The starting design is a nanobody of 126 residues directed at a DUF1822 domain-containing protein from Cyanophyceae.

Target: MKNRKTLIIEGSSDRLEQILALFETGELDGTPELKILDVGIIATNCAAIKPVDLYRVWLDSLWSKGFQPAVRSSQATSTNKKIVRFQNISIEIVMTIVPLADLSEIQIFLQIRPVDGKGYLPAGLKVAILDELNEVILQKSTRDRSNLLDLTEDGDLICQLEDSFKLSLMLGDESVVESFPR

Starting nanobody: QVQLQESGGGLVMTGGSLRLSCAVSGRTLGINALAWFRQAPGKEREFVSGMKRVDDSTYSADSVKDRFTISRDKTKNTVYLQMNSLKPEDTAVYYCAASRRGLSDDDVRPGEYDYWGQGTQVTVSS

In silico complex, binder last:
């Protein structure tokens, strides 16, 4: 459009946030008129303005729900685990979150393991992913002597910004339901 | 539940081009693959082209792979089939389909798809 000029600023996210703050205060002298471009137009040549980071939202949610990093990393880790207890039995929920190429979606991998890799999962453990209307999206049950249940092995779990799901764990008459991301 | 609605069919001359659209509405959380099928009169429904949601990788039937391209627009929740160099043999009702399973790249069987649109007619005249 003929009344618009584009400025591409290359730098860290923190540096761009400082520049944007100067625009709000009017302290950026001599700067051409700027309009903040639609999110996603700047992605290749400017590290400046972050869109909503769906990966970070999910990671922060997992940690707030008691999940902890499952592997040691000098950076953020996408694999996280939490212990869930059914009376006398404990199991490990392992969730890995992976941003997809356009950053508007994440893929979630979900596994159930014995705590510390010792022994077997109880037979007849039923694990399901339910949508917001309680329809079953994925489900799997353990067999005798199972040391891993990989719920997302047979189907991808991909979430967009407003998606949520429930994880249902059922053993006999006892069940645990946990909602994600909120 | 997911709903699929095709549009863009019609009459076109041999050698022409047509783009079909499939609007996807409802909950897409568990949808992992999208595909186009077609059915000519008196024939079985056959696979045309498919796409995996996770990485947008595509697979097309040999008979159309050089002429037809599947794509999607995530912001509009719409899947497209661009059909070029159309032949009378392409005359059929075209269906959009979606699967909740993690499909292989070459899964061409209608039984692997859980949701179907009502179809749109494409007629290619000489």
């Amino acid at each position: 459009m003929k009344n618009r000029k584009t400025l591409i600023i290359e730098g860290s996210s923190d540096r761009l946030e400082q520049i944007l703050a100067l625009f709000e205060t009017g302290e950026l002298d001599g700067t051409p008129e700027l309009k903040i471009l639609d999110v996603g137009i700047i992605a290749t040549n400017c590290a400046a303005i972050k869109p909503v980071d769906l990966y970070r939202v999910w990671l922060d949610s997992l940690w707030s729900k008691g999940f902890q990093p499952a592997v040691r990393s000098s950076q953020a880790t996408s694999t996280n685990k939490k212990i869930v207890r059914f009376q006398n039995i404990s199991i490990e929920i392992v969730m890995t979150i992976v941003p997809l190429a356009d950053l508007s979606e994440i893929q979630i991998f979900l596994q159930i393991r014995p705590v510390d890799g010792k022994g077997y999962l109880p037979a007849g453990l039923k694990v399901a992913i339910l949508d917001e209307l309680n329809e079953v999206i994925l489900q799997k049950s353990t067999r005798d002597r199972s040391n891993l249940l990989d719920l997302t092995e047979d189907g991808d779990l991909i979430c967009q910004l407003e998606d949520s799901f429930k994880l249902s764990l059922m053993l006999g008459d006892e069940s645990v339901v946990e909602s994600f991301p909120r | 539940q997911v709903q699929l609605q095709e549009s863009g069919g019609g009459l076109v001359m041999t050698g022409g081009s047509l783009r079909l659209s499939c609007a996807v509405s409802g909950r897409t959380l568990g949808i992992n693959a999208l595909a186009w099928f077609r059915q000519a009169p008196g024939k079985e429904r056959e696979f045309v082209s498919g796409m995996k949601r996770v990485d947008d990788s595509t697979y097309s039937a040999d008979s159309v792979k050089d002429r037809f391209t599947i794509s999607r627009d995530k912001t509009k929740n719409t899947v497209y089939l661009q059909m070029n160099s159309l032949k009378p043999e392409d005359t059929a009702v075209y269906y959009c389909a979606a699967s909740r399973r993690g499909l292989s790249d070459d899964d061409v069987r209608p039984g692997e798809y859980d949701y179907w649109g009502q179809g749109t007619q494409v007629t290619v005249s000489s």

Residues are numbered sequentially along each chain, without an antibody numbering scheme. Every structure here, and every gain, loss or tie, is a computational estimate rather than a measurement.

The nanobody sits on a surface that mixes hydrophobic strands with acidic loops. In CDR1, Leu29 lies against target Leu157 and Cys159, Asn32 hydrogen-bonds to the backbone of target Asp156, and Arg27 pairs with target Asp131 and Glu132. In CDR2, Arg53 and Val54 cover target Ile158. Arg53 and framework Lys74 form salt bridges to target Glu105, and Lys74 also reaches target Asp102. From CDR3, Gly102 makes a backbone hydrogen bond with target Asp154.

Each round edits the template, meaning the best design so far, and is compared with it. Edited positions always belong to the binder.

## Round 1: positions 29 and 32

With leucine 29 to phenylalanine and asparagine 32 to glycine, the variant is predicted to be a worse binder than the template. It has no reliable placement on the target. Glycine removes the amide beside target Asp156, and a rigid ring may fit poorly against target Leu157 and Cys159, but either edit could be responsible.

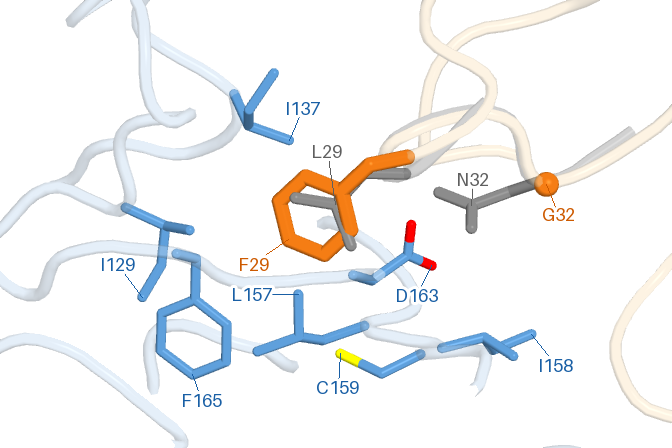
Leucine 29 to phenylalanine and asparagine 32 to glycine near target Leu157, Cys159 and Phe165, with old side chains gray, new ones orange and target residues blue. Each close-up shows one of several predicted models, with close polar atoms joined by dashes; the text goes by what most predictions agree on, which may be fewer bonds.

## Round 2: positions 30 and 53

In this binder, glycine 30 to asparagine with arginine 53 to alanine sharply reduces predicted binding. The complex becomes uncertain. Gly30 only grazes target Ile137, whereas Arg53 offers a charge to target Glu105 and a long aliphatic stem to target Ile158. Alanine can replace neither, making it the likelier cause.

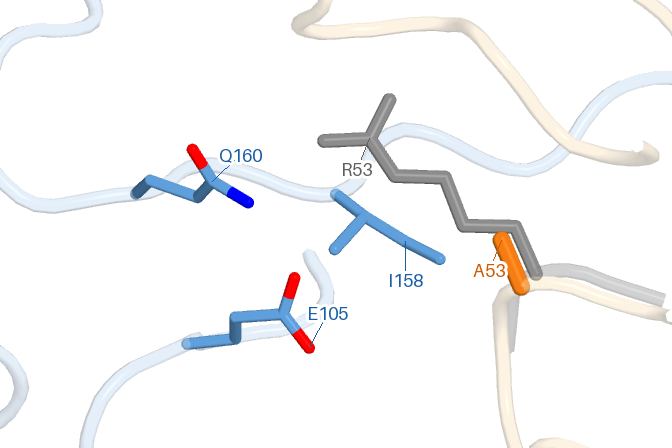
Arginine 53 to alanine, with target Glu105, Ile158 and Gln160.

## Round 3: positions 54 and 100

The edits are valine 54 to leucine and arginine 100 to glutamate, and predicted affinity is maintained. The longer Leu54 keeps target Ile158 and reaches target Leu100 and Gln107, with no net benefit. Arg100 only brushes target Val136 and Ile137, which may explain why reversing its charge is tolerated. The starting design remains the template.

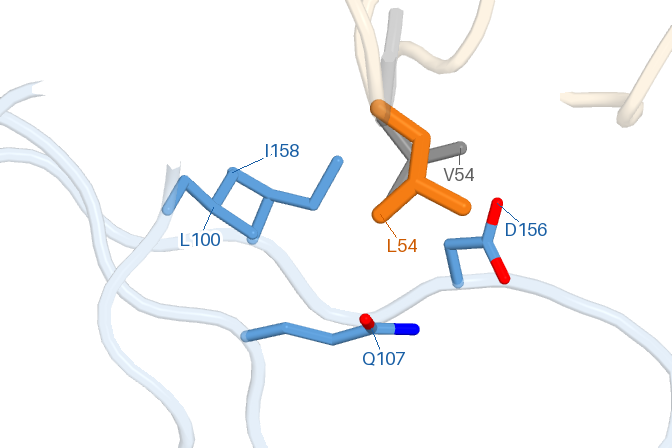
Valine 54 to leucine, with target Leu100, Gln107 and Ile158.

## Round 4: position 29

Leucine 29 to isoleucine is computed to be affinity-neutral. Isoleucine keeps target Leu157, Cys159 and Asp163, leaves target Asp131 and adds target Ile137 and Phe165. These greasier neighbours suit it, but the exchange is about even and the edit is not kept.

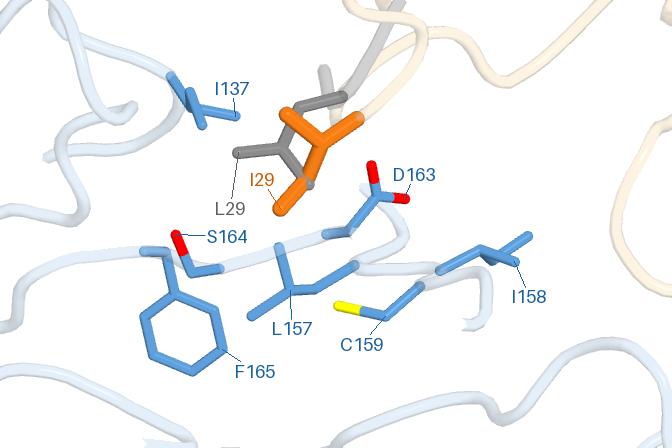
Leucine 29 to isoleucine, with target Ile137, Leu157, Cys159 and Phe165.

## Round 5: positions 29 and 53

With leucine 29 to valine and arginine 53 to glycine, predicted affinity decreases steeply. No dependable binding arrangement emerges. Valine has less bulk to set against target Leu157 and Cys159, and glycine forfeits the salt bridge to target Glu105. Both losses could matter.

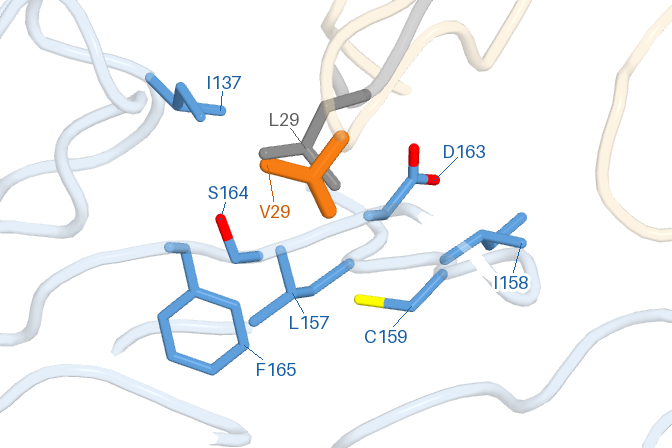
Leucine 29 to valine, with target Leu157, Cys159 and Phe165.

## Round 6: positions 30 and 53

The variant with glycine 30 to serine and arginine 53 to phenylalanine is expected to be a far worse binder than the template. Its placement is again unresolved. Phenylalanine could in principle cover target Ile158 but cannot pair with target Glu105. The repeated losses suggest that Arg53's charge matters, although it is never edited alone.

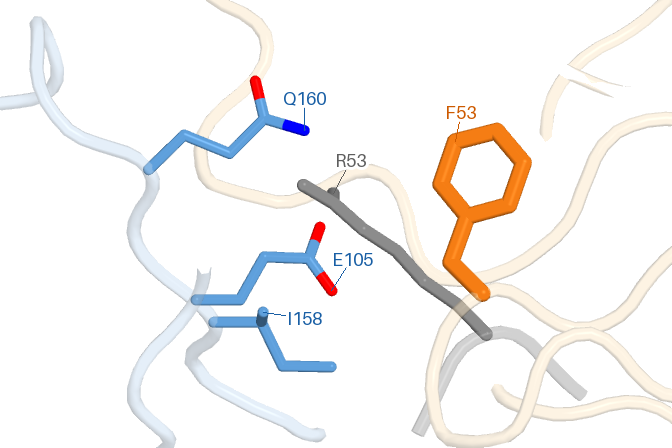
Arginine 53 to phenylalanine, with target Glu105, Ile158 and Gln160.

## Round 7: positions 29 and 102

Together, leucine 29 to isoleucine and glycine 102 to isoleucine boost predicted binding. Ile29 repeats its contacts from round 4, where it is neutral alone, so the gain probably depends on position 102. There, glycine's backbone bond gives way to a side chain lying along target Asp154, Gly155 and Asp156. Both edits enter the template.

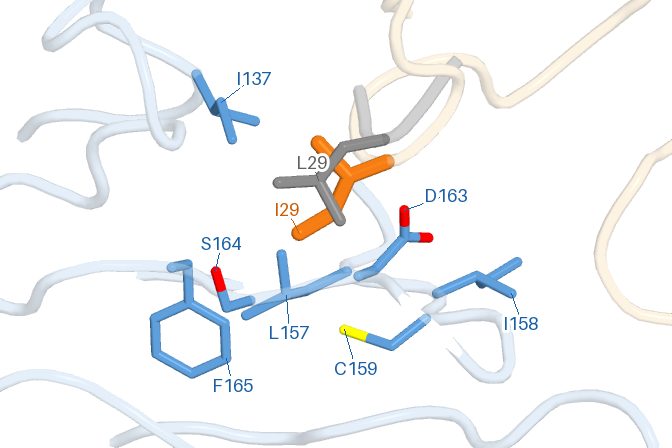
Leucine 29 to isoleucine, with target Ile137, Leu157, Cys159 and Phe165.

## Round 8: positions 100 and 102

The edits are arginine 100 to asparagine and isoleucine 102 to arginine, and predicted affinity improves greatly. Arg102 forms a salt bridge with target Asp156 and hydrogen-bonds to the backbone of target Thr152 and Glu153. A positive group rich in donors suits this acidic loop and is the likely driver, since Asn100 makes no lasting contact, though the edits are not separated. Binder Ile29 and Arg53 also gain hydrogen bonds to the backbone of target Ile158. Both edits are carried forward.

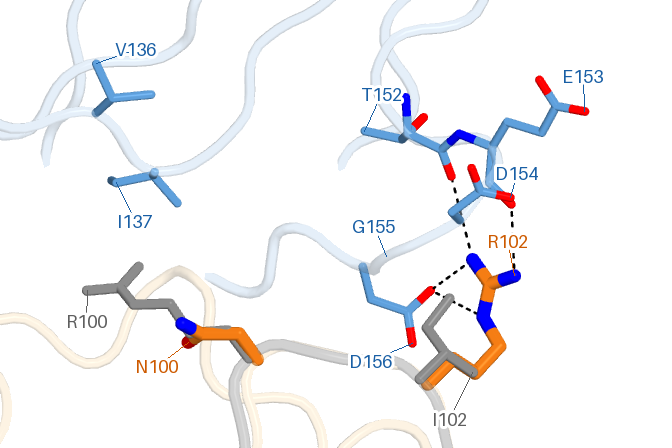
Isoleucine 102 to arginine and arginine 100 to asparagine, with target Ile137, Thr152, Glu153 and Asp156.

## Round 9: position 27

Arginine 27 to lysine comes out as affinity-neutral in the prediction. Both side chains rest against target Asp131, and lysine adds a salt bridge to target Glu132. That pairing may be too exposed to water to contribute much. The template keeps arginine.

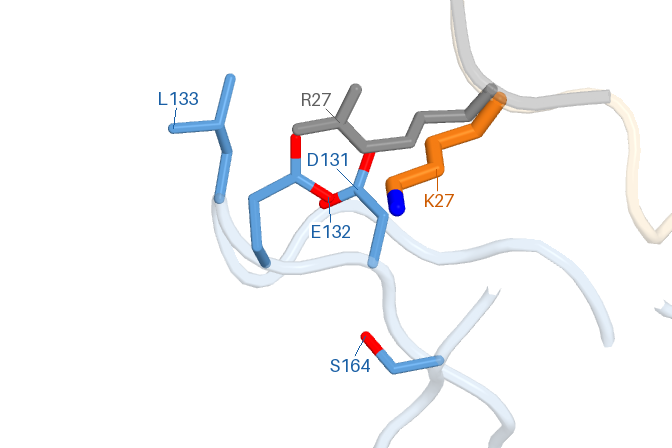
Arginine 27 to lysine, with target Asp131 and Glu132.

## Round 10: positions 29 and 103

With isoleucine 29 to leucine and leucine 103 to glycine, modelled affinity decreases. Leu29 loses target Ile137 and Phe165, along with the backbone bond to target Ile158. Neither residue at 103 holds onto the target, but glycine could loosen CDR3 beside Arg102, so the cost cannot be assigned to one edit.

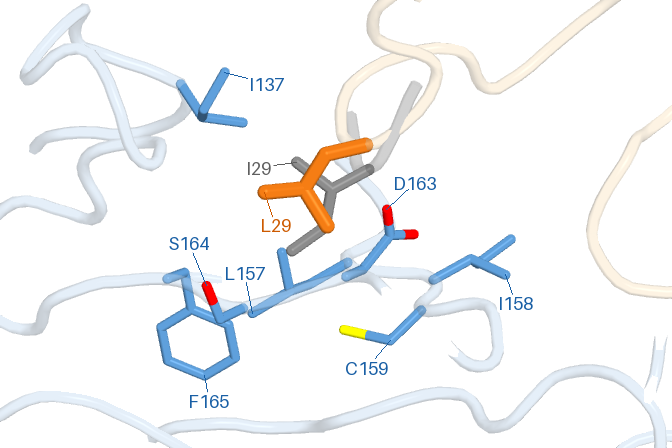
Isoleucine 29 to leucine, with target Ile137, Ile158 and Phe165.

## Round 11: positions 32 and 102

The variant with asparagine 32 to leucine and arginine 102 to tryptophan is predicted to bind far worse than the template. It settles into no trustworthy arrangement. Both original residues bond to target Asp156, one to its backbone and one to its carboxylate. Largely nonpolar replacements probably leave this part of the loop without partners.

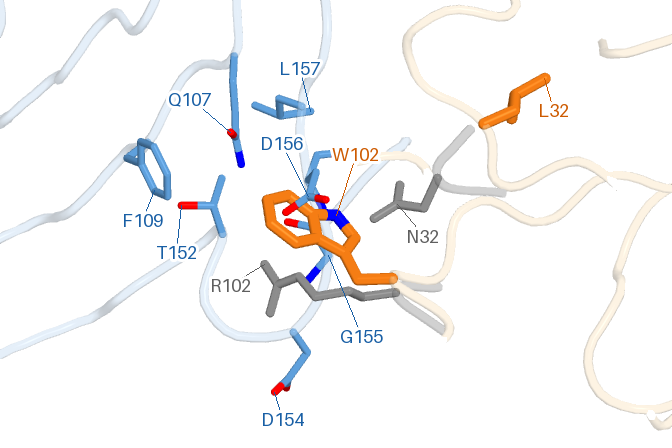
Arginine 102 to tryptophan and asparagine 32 to leucine, laid onto the template's pose beside target Asp154, Gly155 and Asp156.

## Round 12: positions 29 and 54

In this binder, isoleucine 29 to tyrosine with valine 54 to tyrosine reduces expected binding. Tyr29 gains a hydrogen bond to the backbone of target Ser164 but loses target Leu157, while Tyr54 stays as peripheral as valine. The ring at 29 may sit less well on the hydrophobic patch, though the contacts do not settle the cause.

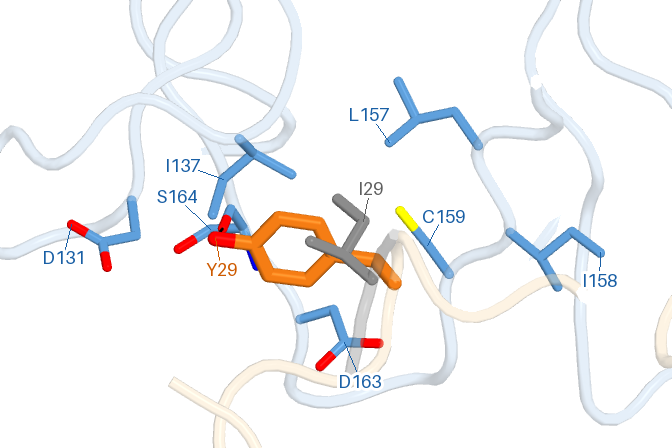
Isoleucine 29 to tyrosine, with target Leu157, Cys159 and Ser164.

## Round 13: positions 28 and 32

The edits are threonine 28 to valine and asparagine 32 to aspartate, and predicted affinity worsens markedly. The docking becomes unreliable. Thr28 only skims the target, so suspicion falls on Asp32. It keeps asparagine's shape, but loses the amide donor and brings a negative charge toward target Asp156.

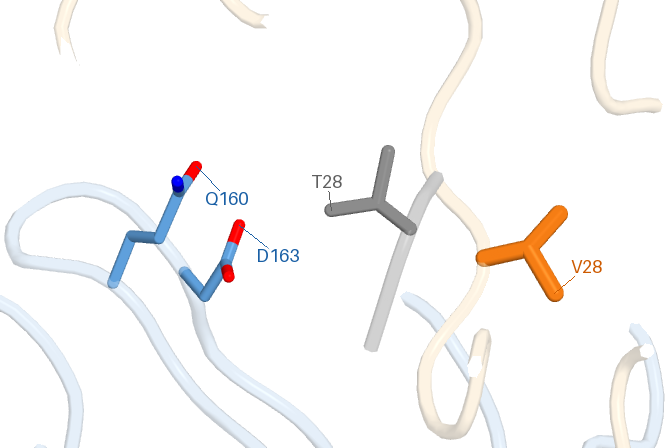
Threonine 28 to valine, laid onto the template's pose beside target Gln160 and Asp163.

## Round 14: position 30

Glycine 30 to isoleucine is computed to be affinity-enhancing. Direct contacts explain little, as Ile30 only lightly meets target Ile137, Asp156 and Leu157. Binder Arg102, however, draws against target Asp156 and gains a backbone bond with target Asp154, while Ile29 and Arg53 each give up a contact. Replacing a flexible glycine may steady CDR1 and adjust how the nanobody sits. Ile30 joins the template.

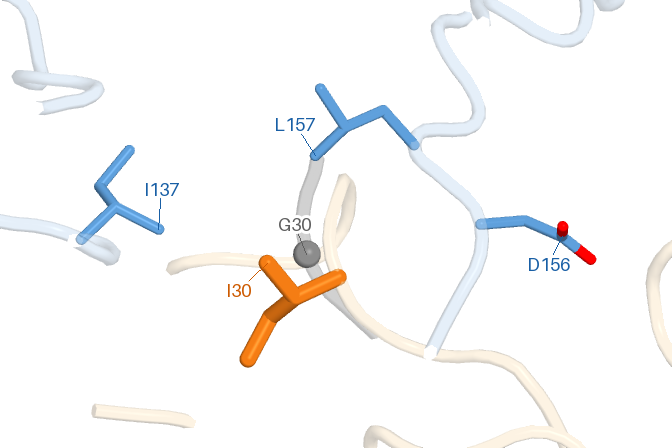
Glycine 30 to isoleucine, with target Ile137, Asp156 and Leu157.

## Round 15: positions 29 and 102

With isoleucine 29 to leucine and arginine 102 to isoleucine, predicted affinity decreases. Leu29 preserves most of its predecessor's contacts. Ile102 still lies along the target loop, but lacks the salt bridge to Asp156 and the bonds to Thr152 and Glu153 there, which is the more plausible source of the loss.

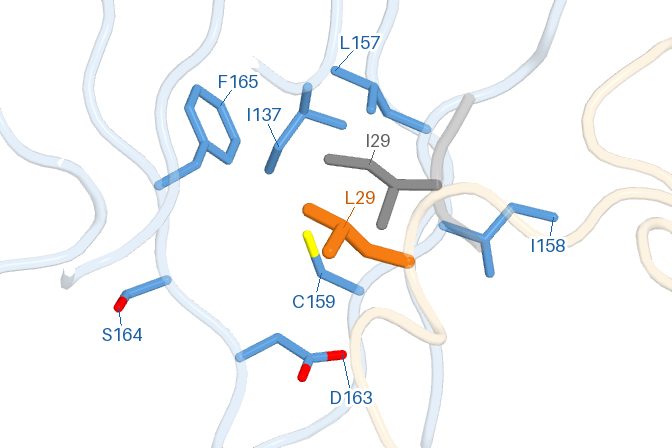
Isoleucine 29 to leucine, with target Leu157, Cys159 and Phe165.

## Round 16: positions 32 and 54

The variant with asparagine 32 to leucine and valine 54 to isoleucine is modelled as a far worse binder than the template. Leu32 stays against target Gly155 and Asp156 but cannot hydrogen-bond to their backbone, and Ile54 presses on target Leu100 and Gln107. The added hydrophobic contact apparently cannot replace the amide, although Ile54 may share the blame.

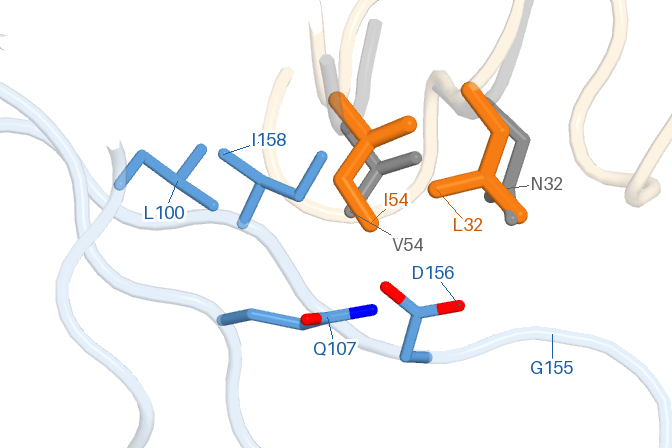
Asparagine 32 to leucine and valine 54 to isoleucine, with target Leu100, Gln107, Gly155 and Asp156.

## Round 17: position 102

On its own, arginine 102 to tyrosine reduces predicted binding. Only the backbone bond with target Asp154 survives, and the links to target Thr152, Glu153, Gly155 and Asp156 disappear. This edit isolates arginine's contribution and suggests that a large neutral ring, even with a hydroxyl, cannot stand in for guanidinium.

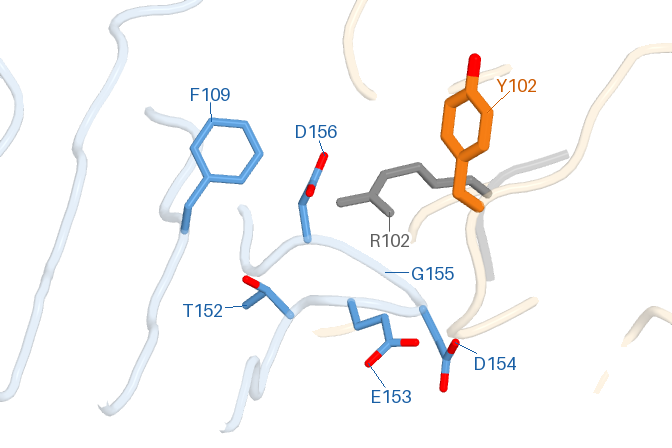
Arginine 102 to tyrosine, with target Thr152, Glu153, Asp154 and Asp156.

## Round 18: position 27

The edit is arginine 27 to methionine, and predicted affinity is maintained. In this template, Arg27 lies against target Ile137 and bonds to the backbone of target Val136. Methionine gives up that bond, keeps Ile137 and touches target Asp131. Charge seems dispensable here, and the template is unchanged.

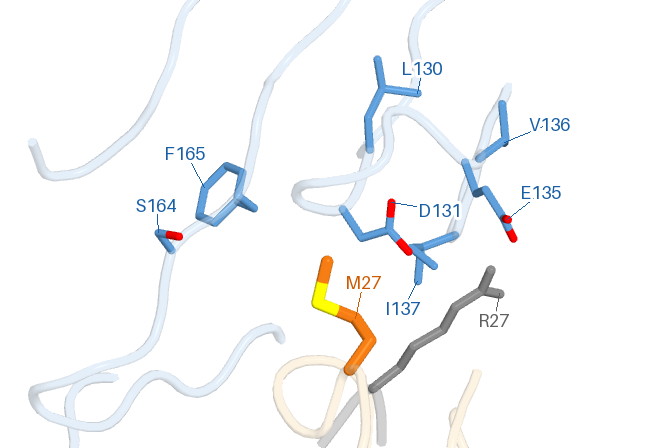
Arginine 27 to methionine, with target Asp131, Val136 and Ile137.

## The resulting design

The best design overall comes from round 14. It carries leucine 29 to isoleucine, glycine 30 to isoleucine, arginine 100 to asparagine and glycine 102 to arginine. Its interface is modelled with confidence, and it is predicted to bind far better than the start.

Final nanobody: QVQLQESGGGLVMTGGSLRLSCAVSGRTIIINALAWFRQAPGKEREFVSGMKRVDDSTYSADSVKDRFTISRDKTKNTVYLQMNSLKPEDTAVYYCAASNRRLSDDDVRPGEYDYWGQGTQVTVSS

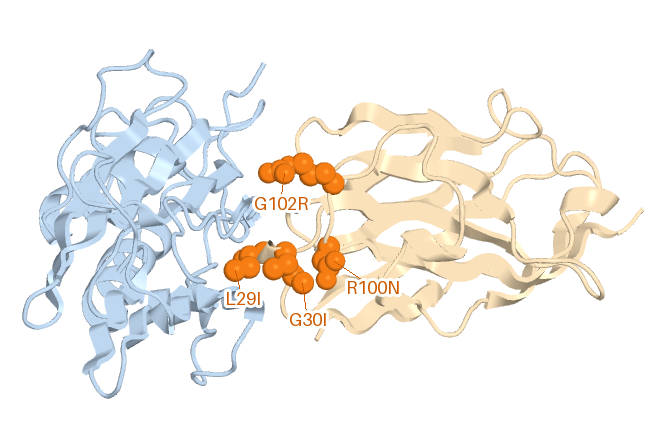
The whole final complex, with the target pale blue, the binder pale orange and side chains that differ from the start as orange spheres.

## What this target wants

The predictions favor a hydrophobic anchor flanked by hydrogen-bond donors and positive charges. Binder position 29 supplies the anchor, best as a medium aliphatic side chain such as isoleucine against target Leu157, Cys159 and Phe165. Isoleucine beats glycine next door at 30. The target loop from Thr152 to Asp156 is best met by arginine at binder position 102 and asparagine at 32. Binder Arg53 covers target Ile158 and pairs with target Glu105, supported by framework Arg72 and Lys74, which are never edited.

Binder positions 27 and 100 appear permissive, and 54 tolerates leucine. The predictions argue against replacing Asn32 or Arg53, exchanging Arg102 for an uncharged residue, or putting an aromatic ring at 29, although the evidence against edits at 29, 32 and 53 comes entirely from paired changes. Extra contacts alone are a poor guide, and the designs that fare best keep the polar partners of the target's acidic loops in place.